# Design review: a minibinder for a Pseudomonadota PEP-CTERM protein

The target was a PEP-CTERM protein-sorting domain-containing protein from Pseudomonadota.

Target sequence: MLQNIKLKLVAAAALLFSSTAFAGFGNFPGDGSVGNPYELGNIGPTPTTLSALLIGSTGSSFEEYANFTIPTFSSTTGSASTLFLSLGGFVVNDITGFAVEVWNNTHPNGTTLIASFTDDGLTHSLGDLLPGQYHLDISGTFGANLGQYSVSLQALPVPEPETYAMLLAGLGLVGFSARKRKFA

Starting binder sequence: QKNDFKKFKSFLRELKPSLKNMENQSKFSDEDVQEGFQKFMAKVEDLLKELEEDEDGDEEKREKMEERIKDLIDDLIKFLRKIQEWRKRNRQ

Co-folded model of the target and the binder:
């Protein structure tokens, strides 16, 4: 009985760790696993798209990770899609329950969930992100022995709040100077 | 079914850059893996060429193409599993 309880605890721990150790085949350095996240680099005005292929068993779940950097305070957006592919009723490629979470800091050091979105193909706001390191937590369930997803990120630089204050002060100064010229 | 081939063609086109990136990162540390990669990529190229040329094929050609695609998918899964085992041995 005690040995069966220990075996069940080990099996439960193995199931938890097996989902976090999953490895994929993407178009960026890394493999998406906990120890080797995809490395997307700097996100800017040109969209960055991670496309990854996964192998699994129908009904099993996966979790993959990708690190990225926002180099400049930016209005940031994300979108995602998954591939459904069948041939004559044979399902070749499918992911169900697909979700993307955006976190601060590189994995596993995230403390704040910033946003989440699904494979609806729509553009989702991630908010105005400070310069820094971030990561994606990408998850889903295999509907076939292959799964494929794409996640796109775009970051458009915007003035920081302090910069807005200095800009407004500058506009006020210019406007004030223009009025003095008229009276001078 | 014609829509299925178009989607599969798109799948192959997206798959190629991902596999090429993996080859560049792996850097030829296992000759069997590298040879398997080159052979698999050649199969992908050949099938992709046939899919682009045979967009309006008859029903018998479609059945043959479906079997070739199923065989390619089985080969892909086997190859990717070989890569996963290679990664575990090399801890990259």
């Amino acid at each position: 009985m005690l040995q069966n309880i220990k075996l069940k605890l080990v099996a439960a721990a193995a199931l938890l760790f097996s989902s976090t150790a999953f490895a994929g085949f993407g178009n960026f350095p890394g493999d998406g696993s906990v120890g080797n996240p995809y490395e997307l680099g700097n996100i800017g005005p040109t969209p960055t798209t991670l496309s990854a292929l996964l192998i699994g068993s129908t009904g099993s779940s996966f979790e993959e990770y990708a690190n990225f950097t926002i180099p400049t305070f930016s209005s940031t957006t994300g979108s995602a899609s998954t591939l459904f592919l069948s041939l004559g009723g044979f399902v070749v490629n499918d992911i169900t329950g697909f979700a993307v979470e955006v976190w601060n800091n590189t994995h596993p050091n995230g403390t704040t969930l910033i946003a989440s979105f699904t494979d609806d193909g729509l553009t989702h706001s991630l908010g105005d992100l400070l310069p820094g390191q971030y990561h994606l937590d990408i998850s889903g369930t295999f509907g076939a022995n292959l799964g494929q997803y794409s996640v796109s990120l775009q970051a458009l630089p915007v003035p920081e709040p302090e910069t807005y204050a200095m800009l407004l002060a500058g506009l006020g100064l210019v406007g004030f100077s223009a009025r003095k010229r008229k009276f001078a | 079914q014609k829509n299925d081939f178009k989607k599969f063609k798109s799948f192959l086109r997206e798959l190629k850059p991902s596999l090429k990136n993996m080859e560049n990162q792996s850097k030829f540390s296992d000759e069997d893996v590298q040879e398997g990669f080159q052979k698999f990529m050649a199969k992908v190229e050949d099938l992709l060429k046939e899919l682009e040329e045979d967009e309006d094929g008859d029903e018998e050609k479609r059945e043959k193409m479906e079997e070739r695609i199923k065989d390619l998918i089985d080969d892909l899964i086997k190859f990717l599993r070989k890569i996963q085992e290679w990664r575990k041995r090399n801890r990259q």

None of these binders was made or assayed; all structures and binding effects are predictions.

## 1. E14S and S18H

E14S and S18H together were predicted to improve binding, and this mutant became the incumbent. On binder helix 1, Ser18 had lacked a steady partner, whereas His18 hydrogen-bonded to the backbone of target Phe25 and lay against Gly26, Ser51 and Ala52. Position 14 only grazed target Gln148, before and after. The binder also shifted, and its Gln25 gained a hydrogen bond to the target's Asn27 backbone and contact with Phe28. Histidine, whose ring can both pack and hydrogen-bond, seemed the likelier contributor, although neither mutation was tried alone.

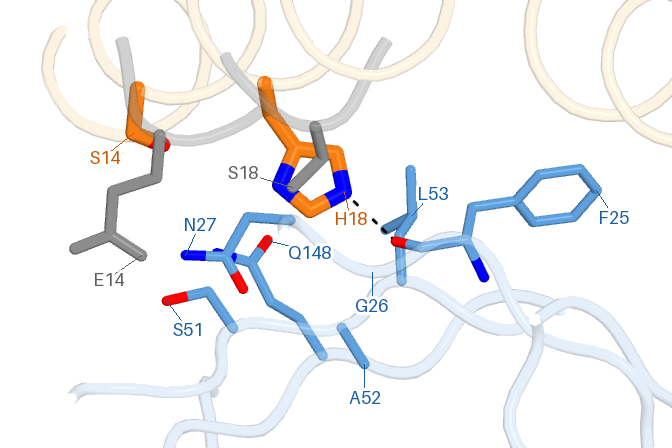
S18H and E14S near target Phe25, Gly26, Ser51 and Gln148, with old side chains gray, new ones orange and target residues blue. These views use one predicted model apiece and draw its polar contacts as dashes; a bond that most other predictions lack is treated as absent in the text.

## 2. N21D and I77Y

N21D and I77Y, when placed in the incumbent, shifted predicted binding unfavorably. Binder Asn21 had rested on target Asn27 and hydrogen-bonded to its backbone; aspartate, which lacks the amide's donor group, hardly reached it. On binder helix 3, Tyr77 met target Ile55 and Asn145 just as isoleucine had, so the larger ring found no new partner.

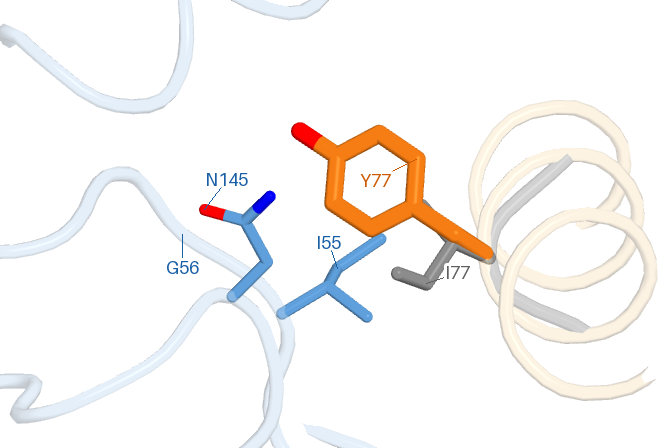
I77Y beside target Ile55, Gly56 and Asn145, with the old binder overlaid on the new pose.

## 3. H18M and I69Y

H18M and I69Y within the binding region disfavored modelled binding. Binder Met18 kept histidine's packing partners and added target Leu53, but gave up the hydrogen bond to the Phe25 backbone. Binder Tyr69 stayed against target Leu87. Extra nonpolar contact may have been a poor exchange for the polar bond, though the bulk of tyrosine could also have mattered.

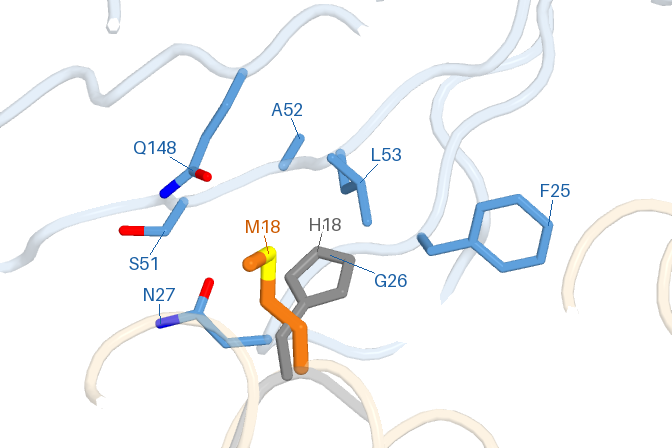
H18M among target Phe25, Gly26, Ser51 and Leu53, with the old binder overlaid on the new pose.

## 4. F11L and I73V

The F11L, I73V mutant was expected to bind far less tightly than the incumbent. Binder Phe11 had spanned target Leu83 and Leu85, while leucine reached only Leu83. Binder Val73 still met target Val92, and binder Lys7 gained contact with target Leu85. Farther along helix 1, Asn21 and Gln25 lost their hydrogen bonds to target Asn27, suggesting that smaller hydrophobic side chains had altered how the helix sat.

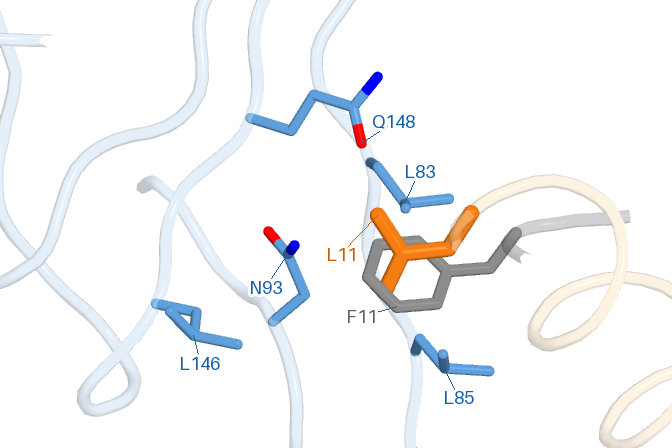
F11L with target Leu83, Leu85, Asn93, Leu146 and Gln148.

## 5. F8L and R91L

Against a mutant carrying F8L and R91L, the incumbent remained the better predicted binder. Leucine at binder position 91 removed a salt bridge with target Asp31 and found no lasting contact in its place. Binder Leu8 only brushed target Leu85, where phenylalanine had packed, and binder Asn21 lost its bond to target Asn27. Either mutation could have caused the decline.

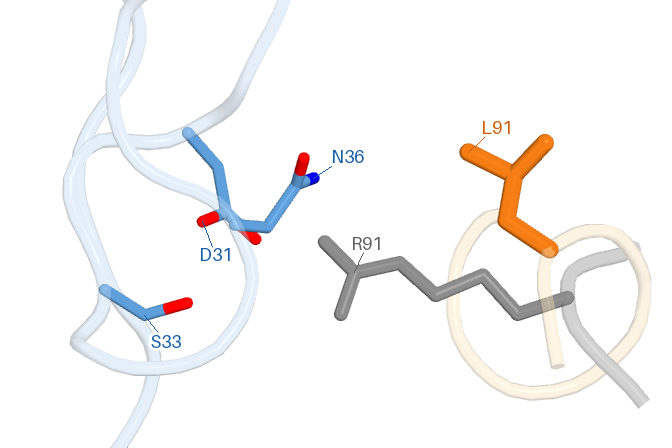
R91L near target Asp31, Ser33 and Asn36.

## 6. F11Q and K70Q

F11Q and K70Q greatly weakened predicted binding. Like leucine before it, binder Gln11 held target Leu83 but missed Leu85, while binder Gln70 gave up lysine's contact with target Phe90. Binder His18 moved against target Asn27, but the hydrogen bonds from binder Asn21 and Gln25 to that residue disappeared. The recurring pattern pointed to a need for the broad ring at position 11.

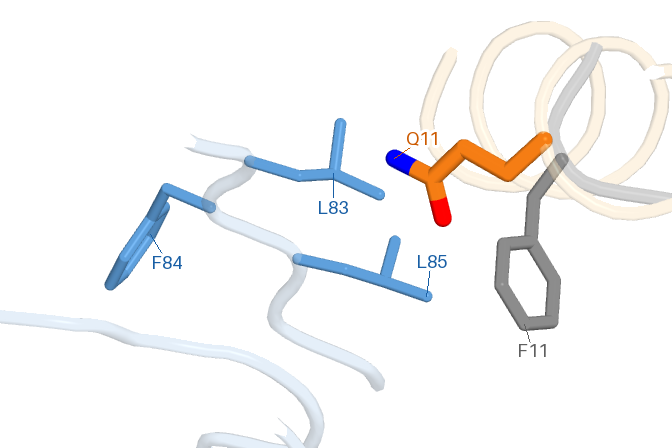
F11Q beside target Leu83, Phe84 and Leu85, with the old binder overlaid on the new pose.

## 7. L15Q and N21S

Introduced into the incumbent, L15Q and N21S shifted computed binding sharply for the worse. Binder Leu15 had only skimmed target Leu53, and glutamine formed a new hydrogen bond to target Gln148. However, the short Ser21 lost hold of target Asn27, binder Gln25 left target Phe28, and binder Leu76 left target Leu146. The new bond apparently did not offset those losses.

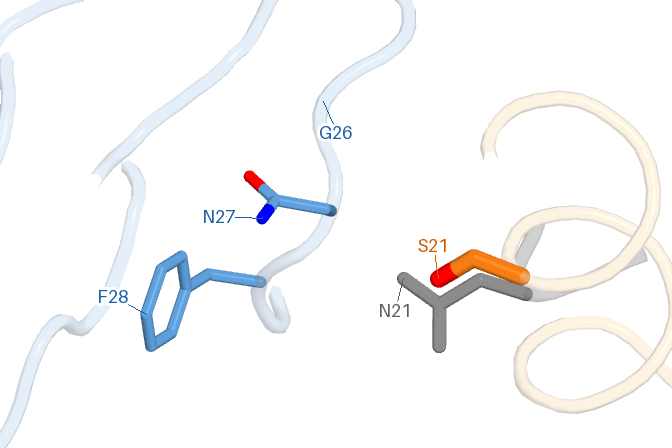
N21S next to target Gly26, Asn27 and Phe28.

## 8. F11M and R87K

F11M and R87K at the interface strongly disfavored predicted binding. Binder Met11, although hydrophobic and flexible, also failed to cover target Leu85. Binder Arg87 had hydrogen-bonded to the target's Gly24 backbone and lain against Phe25; lysine preserved the charge but neither contact, suggesting that arginine's reach and flat guanidinium group mattered. Helix 1 also lost contacts with target Asn27 and Phe28.

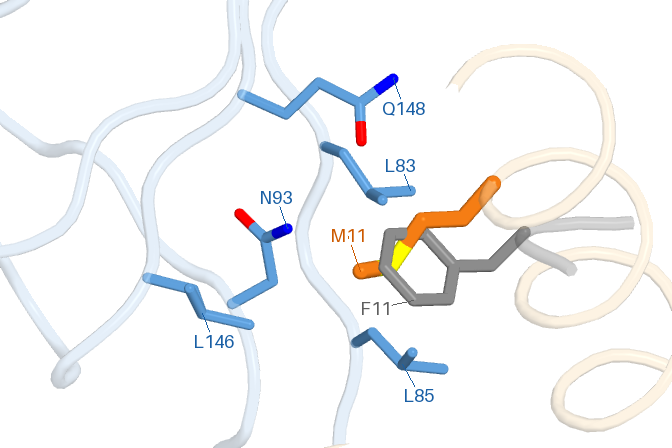
F11M with target Leu83, Leu85, Asn93 and Leu146.

## 9. E66R and L76E

The E66R, L76E mutant was predicted to bind much less tightly than the incumbent. Binder Glu66 had rested on target Leu87, whereas arginine merely grazed Gly88. Binder Leu76 had packed against target Leu146, and glutamate made only glancing contact there and at Leu53. A carboxylate beside these leucines was probably costly, since they cannot replace the water it sheds. Contacts with target Asn27 and Phe28 were lost as well.

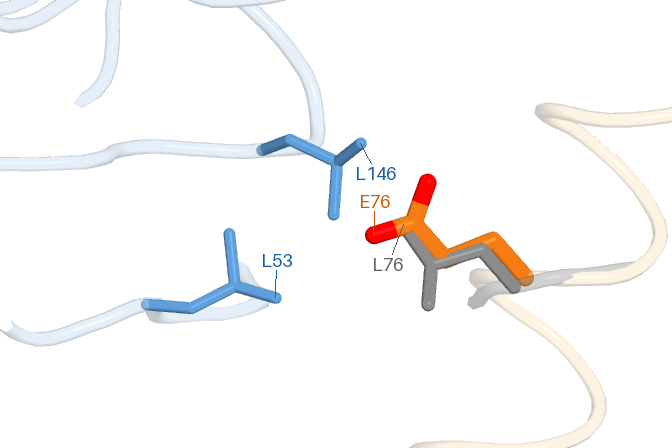
L76E near target Leu53 and Leu146.

## 10. F8D and Q84Y

F8D and Q84Y left the incumbent the better predicted binder by a wide margin. Binder Phe8 had met target Leu85, while binder Gln84 had hydrogen-bonded to the target's Ala23 backbone and packed against Phe25 and Ile55. The mutant could not be placed reliably on the target, so there were no new contacts to interpret. Charge beside a leucine and crowding at position 84 were both plausible causes.

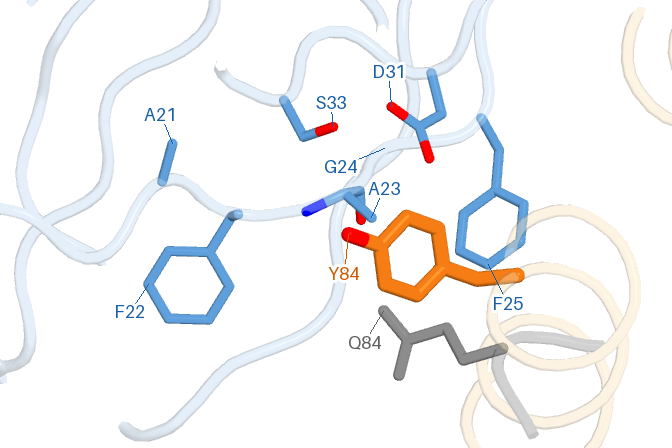
Q84Y near target Ala23, Gly24 and Phe25, with the mutant overlaid on the earlier design's pose.

## 11. F8Q and I69L

F8Q and I69L had essentially no effect on predicted binding, and the incumbent stayed. Binder position 8 moved from target Leu85 to Leu87, which position 69 continued to touch. The binder gained Phe11 packing against target Leu146, plus hydrogen bonds from Ser14 to target Gln148 and from Glu66 to the target's Gly88 backbone. In exchange, binder Phe5 left target Leu87, and His18 lost its contacts with target Phe25 and Gly26. Gains and losses appeared to cancel.

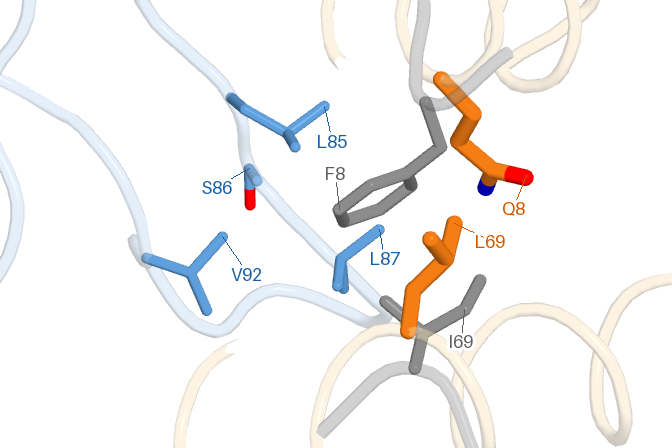
F8Q and I69L around target Leu85, Ser86, Leu87 and Val92.

## 12. D4Q and Q25F

D4Q and Q25F, once in the incumbent, shifted modelled binding unfavorably. Binder position 4 stayed against target Leu87 and moved its hydrogen bond from the backbone of Gly88 to that of Ser86. At binder position 25, phenylalanine lost both the bond to target Asn27 and the packing against Phe28. That seemed the costlier change: a nearby aromatic residue did not guarantee the new ring a partner.

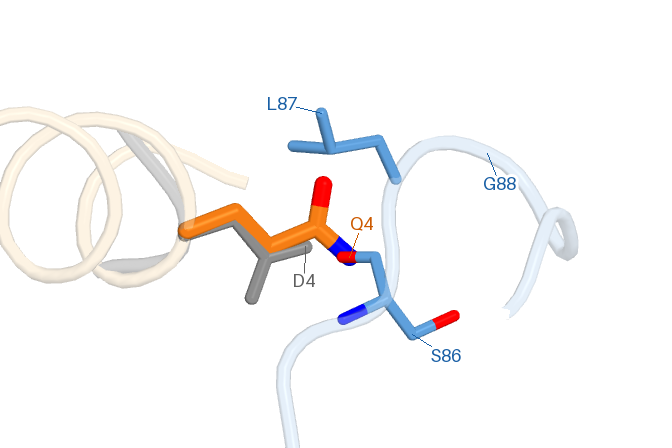
D4Q beside target Ser86, Leu87 and Gly88, with the old binder overlaid on the new pose.

## 13. I73L and R87M

I73L and R87M within binder helix 3 heavily disfavored computed binding. Leu73 kept contact with target Val92, but Met87 lost arginine's grip on target Gly24 and Phe25, only brushing Ala23 and Asp31. The pose moved, and binder His18, Asn21 and Gln25 all lost their bonds to the target backbone, although Ser14 gained one to target Gln148. Together with the lysine mutant, this suggested that Arg87 helped position the binder.

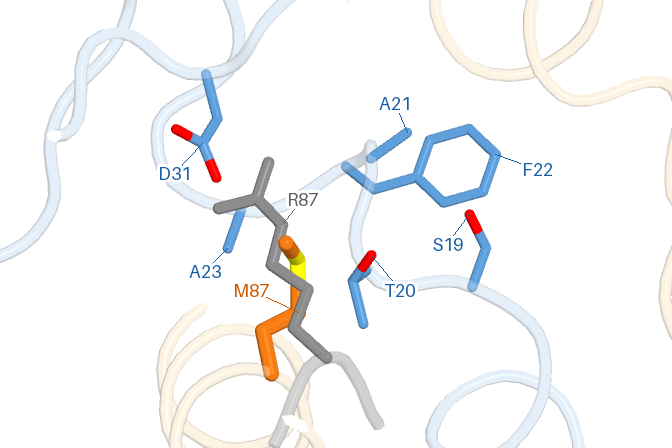
R87M near target Phe22, Ala23 and Asp31, with the old binder overlaid on the new pose.

## 14. K7R and I77V

The K7R, I77V mutant was expected to bind less tightly than the incumbent. Binder Arg7, like lysine, made only marginal contact with target Phe84 and Leu85. Binder Val77 met target Leu146 instead of Ile55 and Asn145, and binder Asn21 came away from target Asn27. Valine may have been too short to fill isoleucine's place.

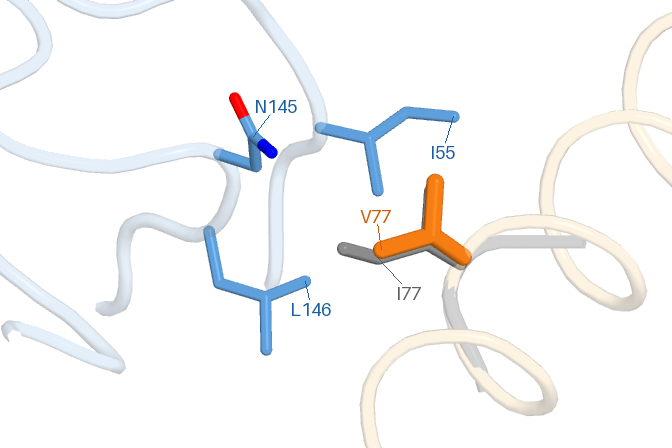
I77V with target Ile55, Asn145 and Leu146.

## 15. H18W and I77S

With H18W and I77S as the challenger, the incumbent was by far the better predicted binder. Binder Trp18 lay against target Ser51 and Leu53 but lacked histidine's bond to the Phe25 backbone. Binder Ser77 scarcely reached target Ile55 and Leu146, and the hydrogen bonds to target Asn27 vanished. Too much bulk at one site and too little nonpolar surface at the other may both have contributed.

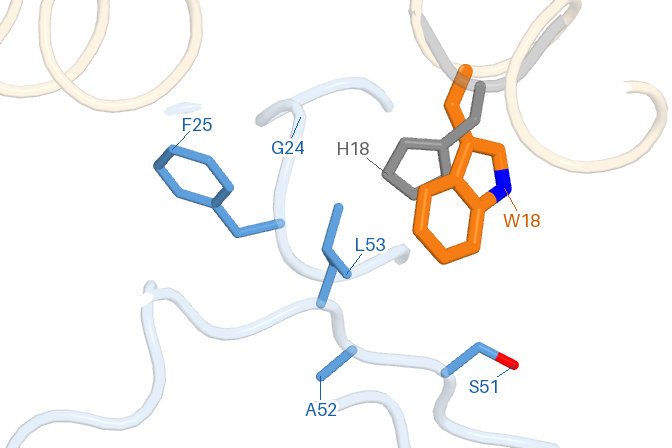
H18W among target Phe25, Ser51, Ala52 and Leu53, with the old binder overlaid on the new pose.

## 16. K7R and Q84N

K7R and Q84N improved predicted binding, and both were carried into the new incumbent. This time binder Arg7 hydrogen-bonded to the target's Phe84 backbone and packed against Leu85. The shorter Asn84 rested on target Ala23, giving up glutamine's hydrogen bond there and its contacts with Phe25 and Ile55, while binder Arg87 gained contact with target Asp31. Because K7R had also appeared in a losing mutant, any benefit from it seemed to depend on the accompanying mutation.

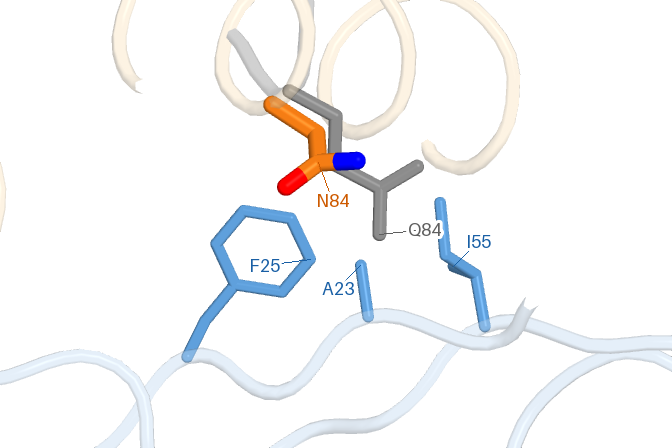
Q84N beside target Ala23, Phe25 and Ile55.

## 17. F8Q and P17T

F8Q and P17T, when placed in the new incumbent, shifted predicted binding favorably and were both kept. Binder Phe8 by now only grazed target Leu85, whereas Gln8 packed against Leu87. Binder Phe11 reached target Asn93, Ser14 hydrogen-bonded to target Gln148, and Gln25 bonded to the target's Gly26 backbone. Binder Asp4 and Phe5 left target Leu87, and Asp4 lost its bond to target Gly88.

Position 17 had no stable target contact in either form. Removing a proline may have let helix 1 settle better, which would fit the earlier tie when F8Q came with I69L, but the backgrounds differed and P17T was not isolated.

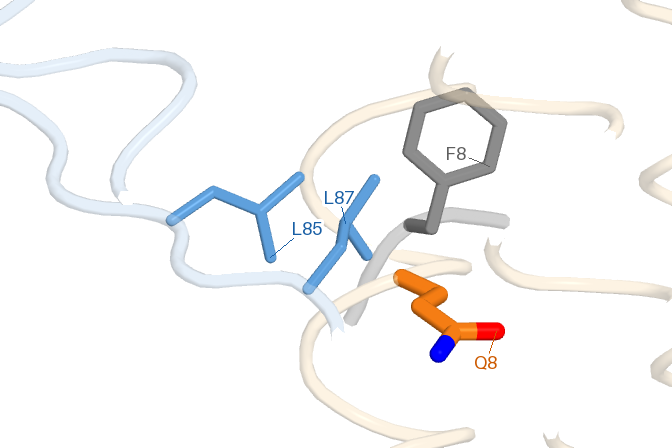
F8Q with target Leu85 and Leu87.

## 18. K20D and I69M

K20D and I69M had a roughly neutral influence on modelled binding and were not adopted. Binder position 20 engaged the target with neither charge, and Met69 took over isoleucine's contact with target Leu87. Binder Lys70 gained a hydrogen bond to that leucine's backbone, perhaps offsetting the loss of Ile73's packing against target Leu146 and Arg91's salt bridge with target Asp31.

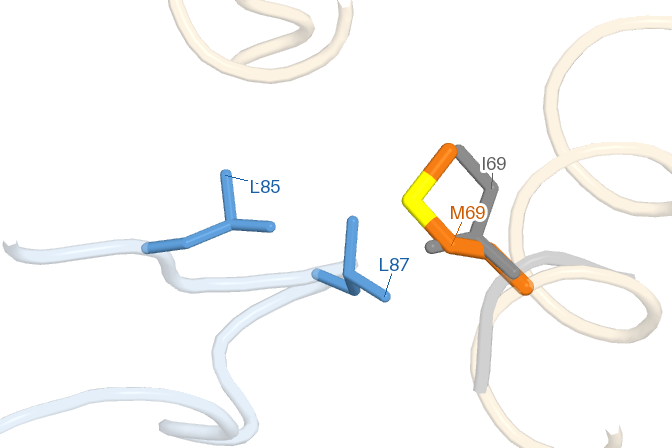
I69M beside target Leu85 and Leu87.

## The final design

The best design was mutant 17, carrying K7R, F8Q, E14S, P17T, S18H and Q84N. It was predicted to bind far better than the starting binder, with a confidently modelled interface.

Final sequence: QKNDFKRQKSFLRSLKTHLKNMENQSKFSDEDVQEGFQKFMAKVEDLLKELEEDEDGDEEKREKMEERIKDLIDDLIKFLRKINEWRKRNRQ

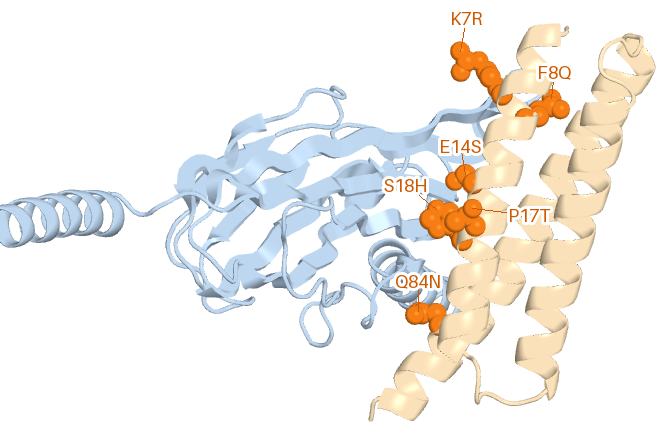
The whole final complex, with the target pale blue, the binder pale orange and side chains that differ from the start as orange spheres.

## What the target wanted

The predictions favored hydrophobic coverage of the target's strands. Binder Phe11 covered target Leu83, Leu85 and Leu146; Ile73 and Ile77 between them met target Val92, Leu146 and Ile55; and Met22, Leu80 and Ile83 gathered around target Phe25. Binder position 69, against target Leu87, appeared to accept isoleucine, leucine or methionine.

Around that core, they favored polar side chains of the right reach: Ser14 for target Gln148, Asn21 and Gln25 for target Gly26 to Phe28, Arg87 for the target's Gly24 backbone, and Arg91 for target Asp31. Histidine was preferred at binder position 18, where it ended up packed against target Ser51, Ala52 and Leu53 without its earlier hydrogen bond. Binder Arg7, Gln8, Thr17 and Asn84 all arrived in winning pairs.

Since mutations always came in pairs, preferences at single positions remained inferences. The predictions argued against replacing binder Phe11 or Arg87 even conservatively, resizing Ile77, removing the amides at positions 21 and 25, or placing acidic side chains at positions 8 and 76 beside the target's leucines.